Interviewer: This site asks a binder to meet greasy helical surfaces and exposed charges at once, burying the first without stranding the second. The target is a Cro/C1-type helix-turn-helix DNA-binding protein from Actinocrispum wychmicini, or possibly one domain of it.

Target sequence: MLLLCHAVRMEMRDLQARIAENIKVLLAITGIRTQAALARGLGWEAAKITRLLQGKQEWTLSDIVTVGEAFRLDDPFLLTRPVTEVVGAIAPVATVNRQVTEADTRQ

Starting antibody Fv: VH: QVQLQQSGAELVKPGASVKLSCKASGYTFTGHAMYWVKQRPGQGLEWIGEIEPDAGSTNFNEKFKSKATLTVDKSSSTAYMQLSSLTSEDSAVYYCTRLDYRGYWGQGTLVTVSA VL: DIQMTQSPASLSVSVGETVTITCRASENLGAYLAWYQQKQGKSPQLLVYAASNLADGVPSRFSGSGSGTQYSLKINSLQSEDFGSYYCQHFKDLSITFGGGTKLEIK

A model of the two together, with the target as the first chain:
Amino acid sequence: MLLLCHAVRMEMRDLQARIAENIKVLLAITGIRTQAALARGLGWEAAKITRLLQGKQEWTLSDIVTVGEAFRLDDPFLLTRPVTEVVGAIAPVATVNRQVTEADTRQ
Amino acid sequence: QVQLQQSGAELVKPGASVKLSCKASGYTFTGHAMYWVKQRPGQGLEWIGEIEPDAGSTNFNEKFKSKATLTVDKSSSTAYMQLSSLTSEDSAVYYCTRLDYRGYWGQGTLVTVSA
Amino acid sequence: DIQMTQSPASLSVSVGETVTITCRASENLGAYLAWYQQKQGKSPQLLVYAASNLADGVPSRFSGSGSGTQYSLKINSLQSEDFGSYYCQHFKDLSITFGGGTKLEIK
Repeated sequence: MLLLCHAVRMEMRDLQARIAENIKVLLAITGIRTQAALARGLGWEAAKITRLLQGKQEWTLSDIVTVGEAFRLDDPFLLTRPVTEVVGAIAPVATVNRQVTEADTRQ
Repeated sequence: QVQLQQSGAELVKPGASVKLSCKASGYTFTGHAMYWVKQRPGQGLEWIGEIEPDAGSTNFNEKFKSKATLTVDKSSSTAYMQLSSLTSEDSAVYYCTRLDYRGYWGQGTLVTVSA
Repeated sequence: DIQMTQSPASLSVSVGETVTITCRASENLGAYLAWYQQKQGKSPQLLVYAASNLADGVPSRFSGSGSGTQYSLKINSLQSEDFGSYYCQHFKDLSITFGGGTKLEIK
């Protein structure tokens, strides 16, 4: 119980790694297949995406919002949450109309 | 309605090449990677490779790197796979698919290499 | 290369039974796992993506679970339309491997 304050400091590194991993999973399961395609869609240099995904550059709040919008997340800060929550947000249970989350009508 | 419509069955001789097509409709073709999968009769599934239609970038299973060539025609929303130097080991059904969370697959193209 | 070992290779069962199919990977896959169903003479169909998320239109009697190196597909109260072959598939590190498959036959 008295160890809770110590655990907070370790979450900072884990949070940055979680964002990167969640984005890798989203790239793999959505139509944005590659890092280069994501960079083009964001108007970013490909090297920036690479550094962020490799953990050589930290995600800013602006970066998180921009990427979350590219994946059409209602809340871009879901990218800081466990992967099951992030994935669930783009593919809700089977009774939901998937046409809104499919890029075909938006692109 | 999303569709991946594949070309018809092929009967070819060993040593020849064949070019298979996969015409996509009902979605933005350049927004999604296209994957190719091999299935020999009575056997499991093998990934061949993928192409990102926007840039033309490809990624292959090492086993198929010298066997398969992947291309696209963006104006017709069609993906192609050419198989070269055919042998009896290449006799299989070949699928195109998106392999994403929506899970669309073509109907498959049977290739028979007859000695 | 990530090795995928799927078991059992075949299973003979009756309608109404509960079935569990397993997939083991040679390394940690995280959420990079999917399950497919292939009915005889048909194309494969996605059942589960990101280890535990049901694809659109998949009945709730199907469920995926697991993490790390061990994953399972469970079919509760098997129906006659569920007979066919089942494959696990990883998609980690821009690499794709299918498991060897499980043939589910009517008893």

How do they meet?

Designer: The structures and outcomes here are all predictions, with no measured affinities behind them. H: and L: mark the binder's heavy and light chains, each numbered sequentially, and unprefixed residues are the target's. The heavy-chain CDRs face the loop around G31 and R33, and helical R40. The light chain and CDR-H3 cover helical V25, A28, I29 and V87. Each step is compared with the reference, the best design so far.

Interviewer: With H:G31N and H:A33E, would the binder lose its grip?

Designer: Yes, its predicted grip loosens greatly. H:G31 grazes target G31 and I32, and H:A33 rests against R33. The variant has no reliable pose. Glutamate looks like a partner for arginine, but H:E50 already fills that role, so added bulk and charge may crowd the spot.

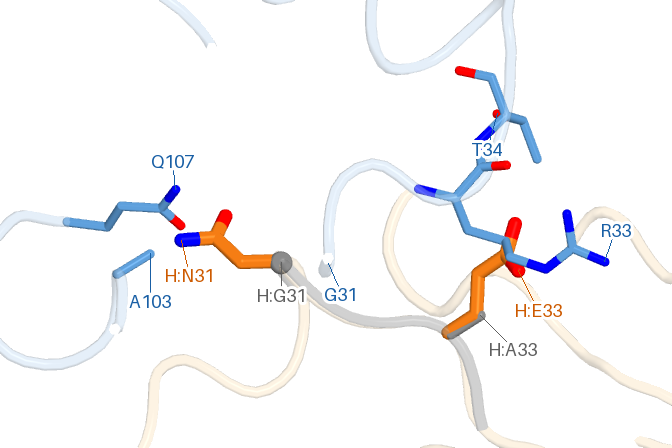
H:G31N and H:A33E are overlaid on the earlier pose near G31, R33 and T34, with old side chains gray, new ones orange and target residues blue. Here and below, any dashes link polar atoms that lie close in one sampled model; only those that persist from model to model count as bonds in the text.

Interviewer: Is H:D54E with H:Y101H a neutral change?

Designer: No, it is predicted to be detrimental. H:D54 forms a salt bridge with R40, while H:Y101 lies against I29 and A91 and shares a backbone hydrogen bond with I29. The new contacts are uncertain. A smaller, more polar histidine may suit that nonpolar patch poorly, or the longer acid may be misplaced.

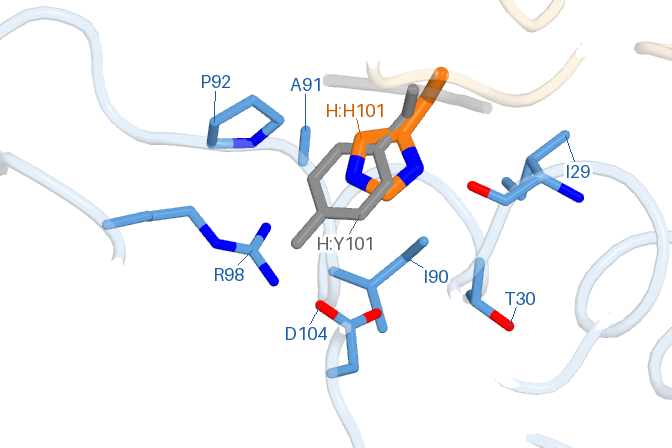
H:Y101H is shown with I29, I90, A91 and P92.

Interviewer: Is a variant with H:Y27K, H:R102D and L:Y32D worse at binding than the reference?

Designer: Yes, far worse in the prediction, with no dependable pose. H:Y27 has no lasting contact and H:R102 only brushes R98, but L:Y32 hydrogen-bonds to E21 and covers V25 and A28. Aspartate would remove that ring and put a negative charge near E21, a plausible cause among these mutations.

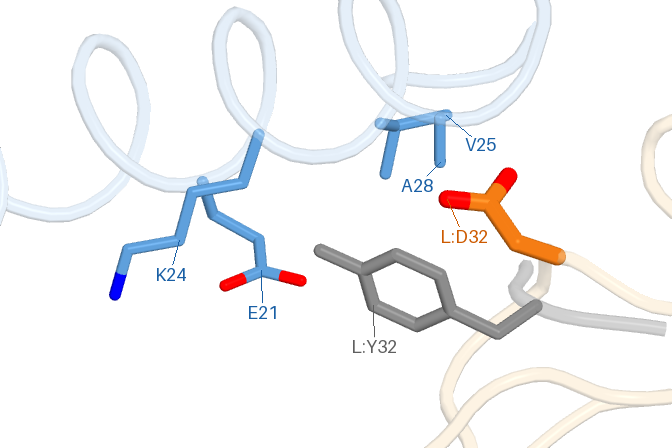
L:Y32D is overlaid on the earlier pose beside E21, K24, V25 and A28.

Interviewer: If we make H:S57A and L:S95T, do we lose affinity?

Designer: No, predicted affinity is about the same. Neither serine holds the target steadily, nor does the alanine, and the threonine just skims R33. The pose shifts, with H:Y101 reaching I90 and H:E52 leaving T34. These peripheral changes are not kept.

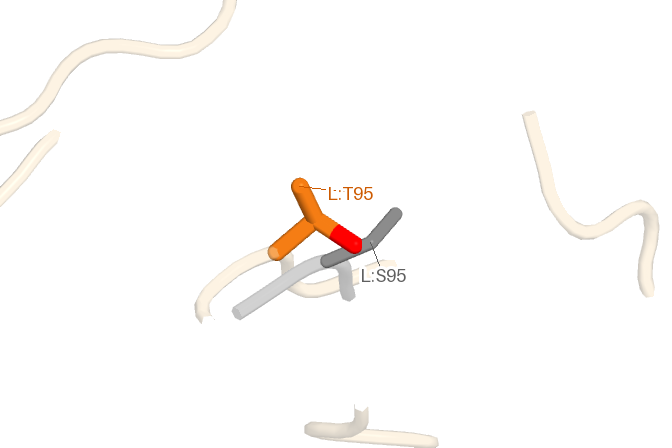
L:S95T is shown with no target residue near enough to draw.

Interviewer: A colleague thinks H:E50D, L:Y32I and L:A55R together bind more poorly. Is that true?

Designer: Yes, the prediction agrees, and the pose becomes uncertain. Aspartate may be too short to preserve the salt bridge from H:E50 to R33. Isoleucine cannot replace the hydrogen bond from L:Y32 to E21. L:A55, which hardly meets A94, becomes large and charged. Any of these could contribute.

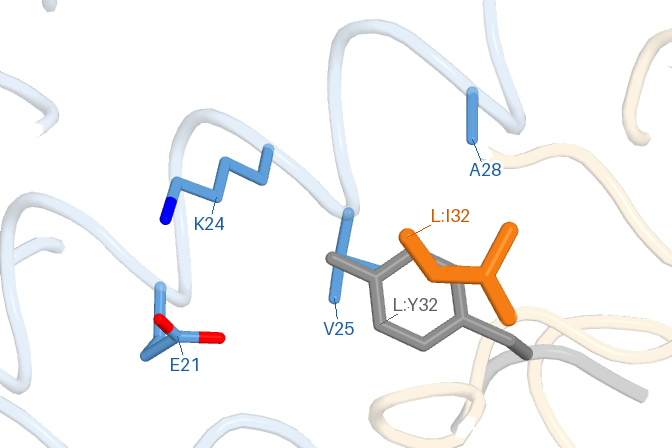
L:Y32I is shown with E21, K24, V25 and A28.

Interviewer: Do H:E50Q and H:D54R compromise binding?

Designer: Yes, severely, according to the model. These acids pair with R33 and R40, respectively. No trustworthy pose emerges, but neutralizing the first and reversing the second would be expected to trade attraction for repulsion.

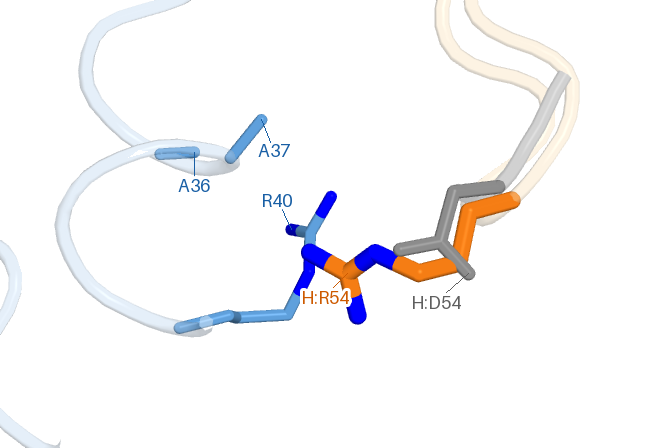
H:D54R is overlaid on the earlier pose near A36, A37 and R40.

Interviewer: Would H:T28Q and H:R102F loosen the grip?

Designer: No, the predicted grip stays about the same. H:28 has no regular contact either way. Phenylalanine exchanges the arginine's glancing touch on R98 for packing against P92 and V93. As the pose moves, H:Y101 gains I90, but H:E52 loses T34 and L:D56 loses R98. Gains and losses may cancel, and the reference stands.

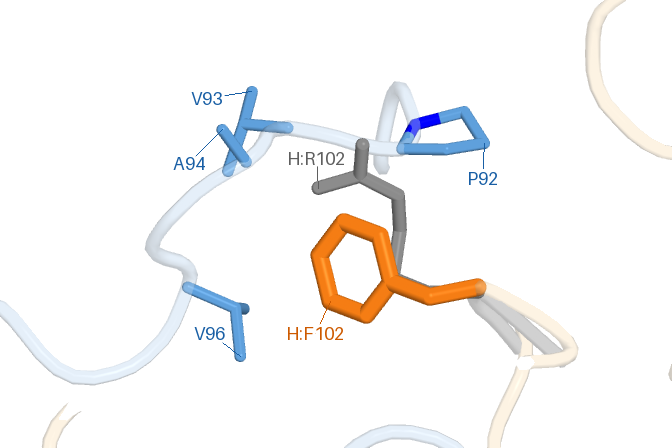
H:R102F is shown near P92, V93, A94 and V96, with the old binder overlaid on the new pose.

Interviewer: Is H:A33S with H:Y101H neutral for binding?

Designer: No, it is predicted to be highly detrimental, with no clear placement. Serine adds a hydroxyl where alanine meets R33, and histidine again replaces the ring against I29 and A91. Both histidine variants do poorly, which suggests that polarity in this ring is unwelcome, though neither isolates it.

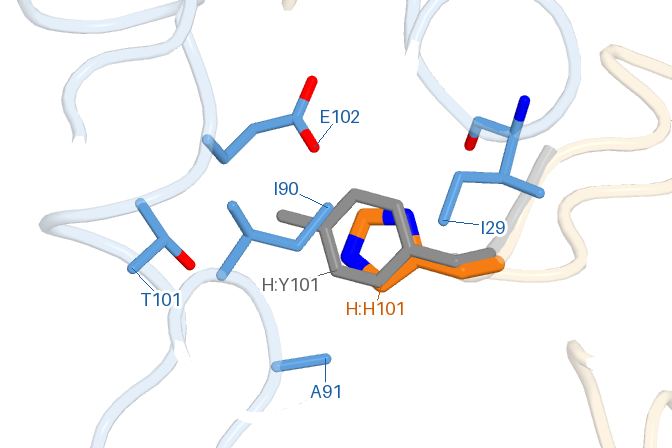
H:Y101H is overlaid on the earlier pose beside I29, I90 and A91.

Interviewer: Is the variant with H:H32Y and H:D54S a worse binder?

Designer: Yes, it is predicted to be worse. H:H32 sits against target G31, where tyrosine may be too large, and serine gives up the charge that H:D54 offers R40. Without a credible pose, both explanations remain inferences.

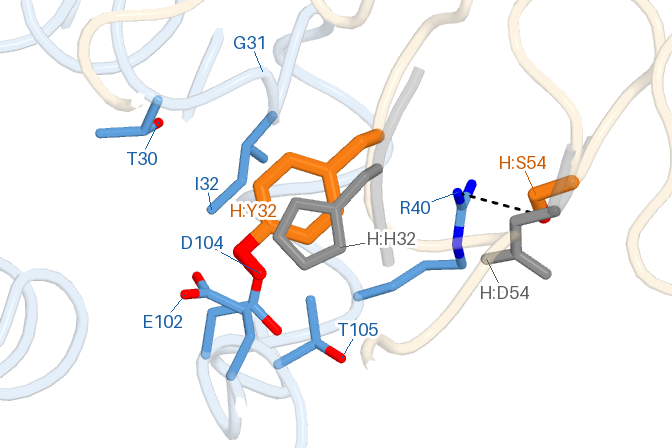
H:H32Y and H:D54S are shown with T30, G31, I32 and R40.

Interviewer: If we make H:Y101F and L:N53F, does affinity fall?

Designer: No, we gain predicted affinity. H:F101 keeps the backbone bond to I29 and the packing on I29 and A91, and adds I90 and P92. L:N53 meets only V87, whereas L:F53 spreads across T84, V87 and G88. L:Y49 gains P92, while L:D56 loses R98. Nonpolar rings probably bury this surface better, and the pair becomes the reference.

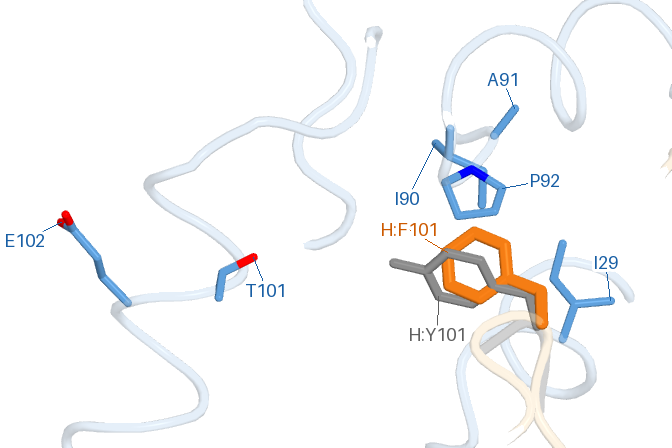
H:Y101F is shown with I29, I90, A91 and P92.

Interviewer: My colleague expects H:E52W with L:I96Q to bind more poorly. Does it?

Designer: Yes, much more poorly in the prediction, and the placement is unresolved. In the reference, H:E52 hydrogen-bonds to T34 and pairs with R40, while L:I96 leans on R33. Tryptophan removes the charge and adds bulk, and glutamine may support the arginine's hydrocarbon stem less well.

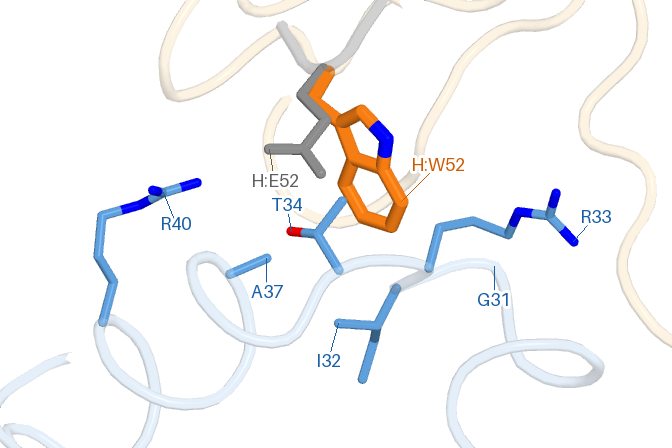
H:E52W is overlaid on the earlier pose near R33, T34, A37 and R40.

Interviewer: Do H:H32Y, H:F101Y and L:F53I compromise binding?

Designer: Yes, the predicted loss is large, and no firm pose results. H:H32 now hydrogen-bonds to the T30 backbone, which tyrosine might disturb. H:Y101 returns a hydroxyl to the patch around I29, and isoleucine may cover T84, V87 and G88 less fully than a ring. The starting design accommodates H:Y101, so it may not be the whole explanation.

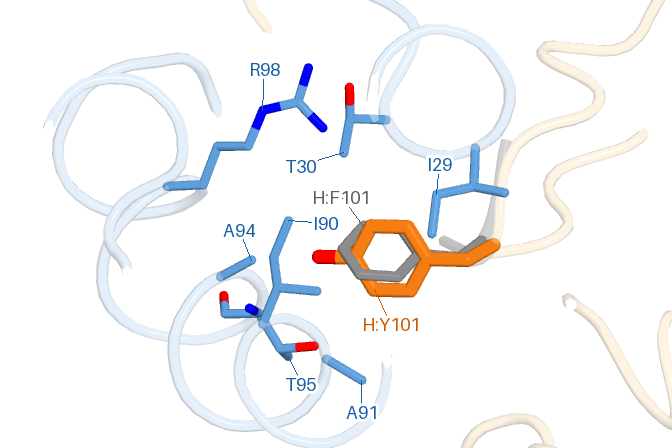
H:F101Y is shown with I29, T30, I90 and A91.

Interviewer: Would H:G31K, H:L99N and L:A31V cost the binder its grip?

Designer: No, the predicted grip tightens, and this becomes the reference. L:A31 meets V25 at this point, and valine bridges V25 and V83, a reasonable hydrophobic fit. H:K31 only grazes target G31 and I32, and H:N99 brushes A28 as leucine does, so their contacts explain little. In the shifted pose, H:A33 regains R33, while L:Y32 loses K24 and L:Y49 loses P92. Credit cannot be assigned to one mutation.

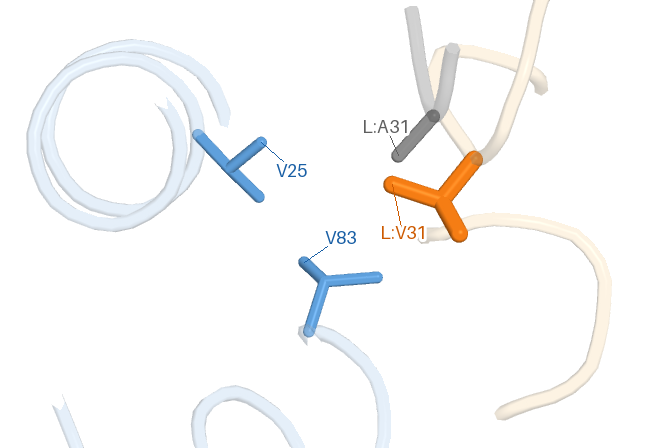
L:A31V is shown with V25 and V83.

Interviewer: Is H:H32T with H:E52D a neutral change?

Designer: No, it is predicted to be beneficial, and both are carried forward. H:E52 now rests on R33 and T34, whereas the shorter aspartate forms a salt bridge with R40. Threonine gives up the histidine's bond to the T30 backbone and only skims G31. The pose shifts: H:N99 gains a backbone hydrogen bond with G31 and packs against R33, while H:F101 loses its backbone bond to I29 and its contacts with T30 and I90. Smaller side chains may let the target loop settle in better.

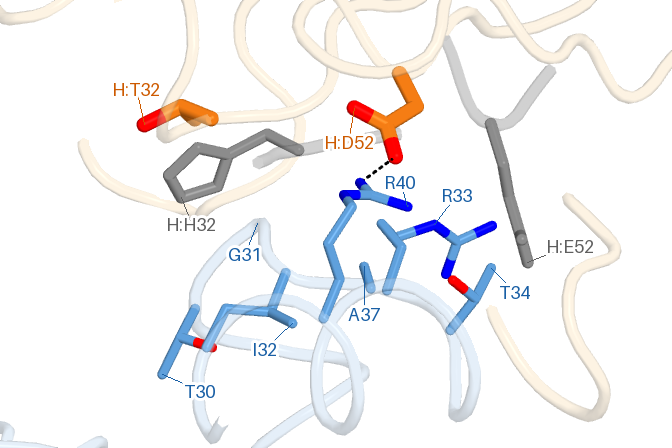
H:E52D and H:H32T are shown with T30, G31, R33, T34 and R40.

Interviewer: Is the variant with H:E50W and L:L54F worse at binding?

Designer: Yes, predicted binding is worse. Tryptophan lies against R33 and T34 but forfeits the salt bridge to R33. L:54 goes from no stable contact to a faint touch on T95. The pose moves, adding an H:Y35 hydrogen bond to R33 and packing of H:T32 on G31 and H:D54 on R40. However, H:N99 loses its hold on G31 and R33, and H:F101 leaves I29. The new contacts apparently do not repay those losses.

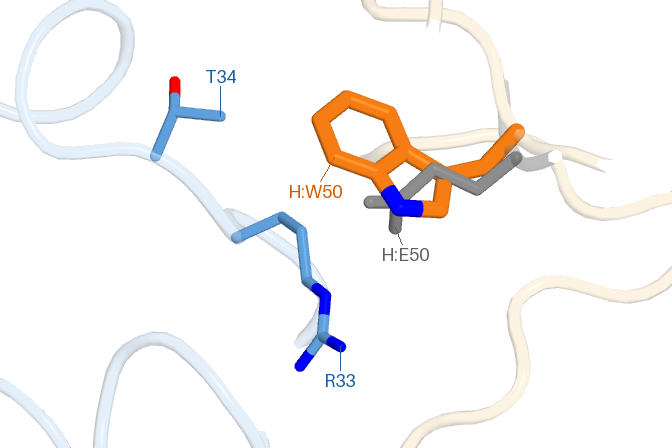
H:E50W is shown with R33 and T34.

Interviewer: Which design comes out best?

Designer: The one carrying H:G31K, H:H32T, H:E52D, H:L99N, H:Y101F, L:A31V and L:N53F. It is predicted to bind far better than the start, with a confidently modelled interface.

Its sequence: VH: QVQLQQSGAELVKPGASVKLSCKASGYTFTKTAMYWVKQRPGQGLEWIGEIDPDAGSTNFNEKFKSKATLTVDKSSSTAYMQLSSLTSEDSAVYYCTRNDFRGYWGQGTLVTVSA VL: DIQMTQSPASLSVSVGETVTITCRASENLGVYLAWYQQKQGKSPQLLVYAASFLADGVPSRFSGSGSGTQYSLKINSLQSEDFGSYYCQHFKDLSITFGGGTKLEIK

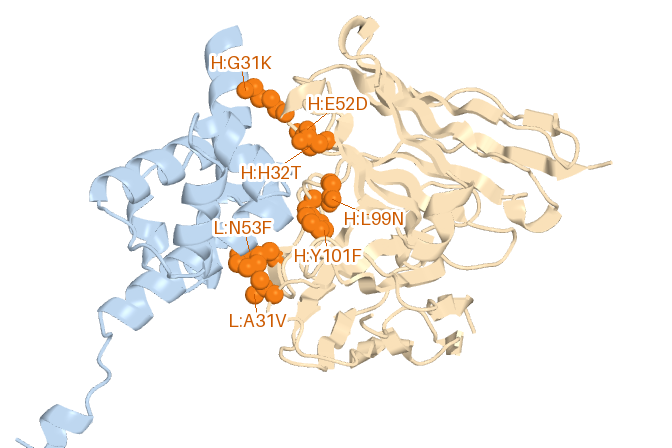
The final complex shows the target in pale blue, the binder in pale orange and side chains that differ from the start as orange spheres.

Interviewer: What does this target want from a binder?

Designer: The predictions favor acids facing its arginines: glutamate at H:50 for R33, and aspartates at H:52 and H:54 for R40. Beside the target loop they favor compact residues at H:32 and H:33, with the backbones of H:A33 and H:N99 bonding to G31. The helices suit nonpolar cover: H:F101 and L:F91 on I29, L:F53 on V87, and L:V31 across V25 and V83. L:Y32 combines such packing with a hydrogen bond to E21.

They argue against removing or reversing those acids, putting bulky rings at H:32, H:50 or H:52, placing histidine at H:101, or giving up L:Y32. Because the mutations come in groups, these preferences are inferred from combinations.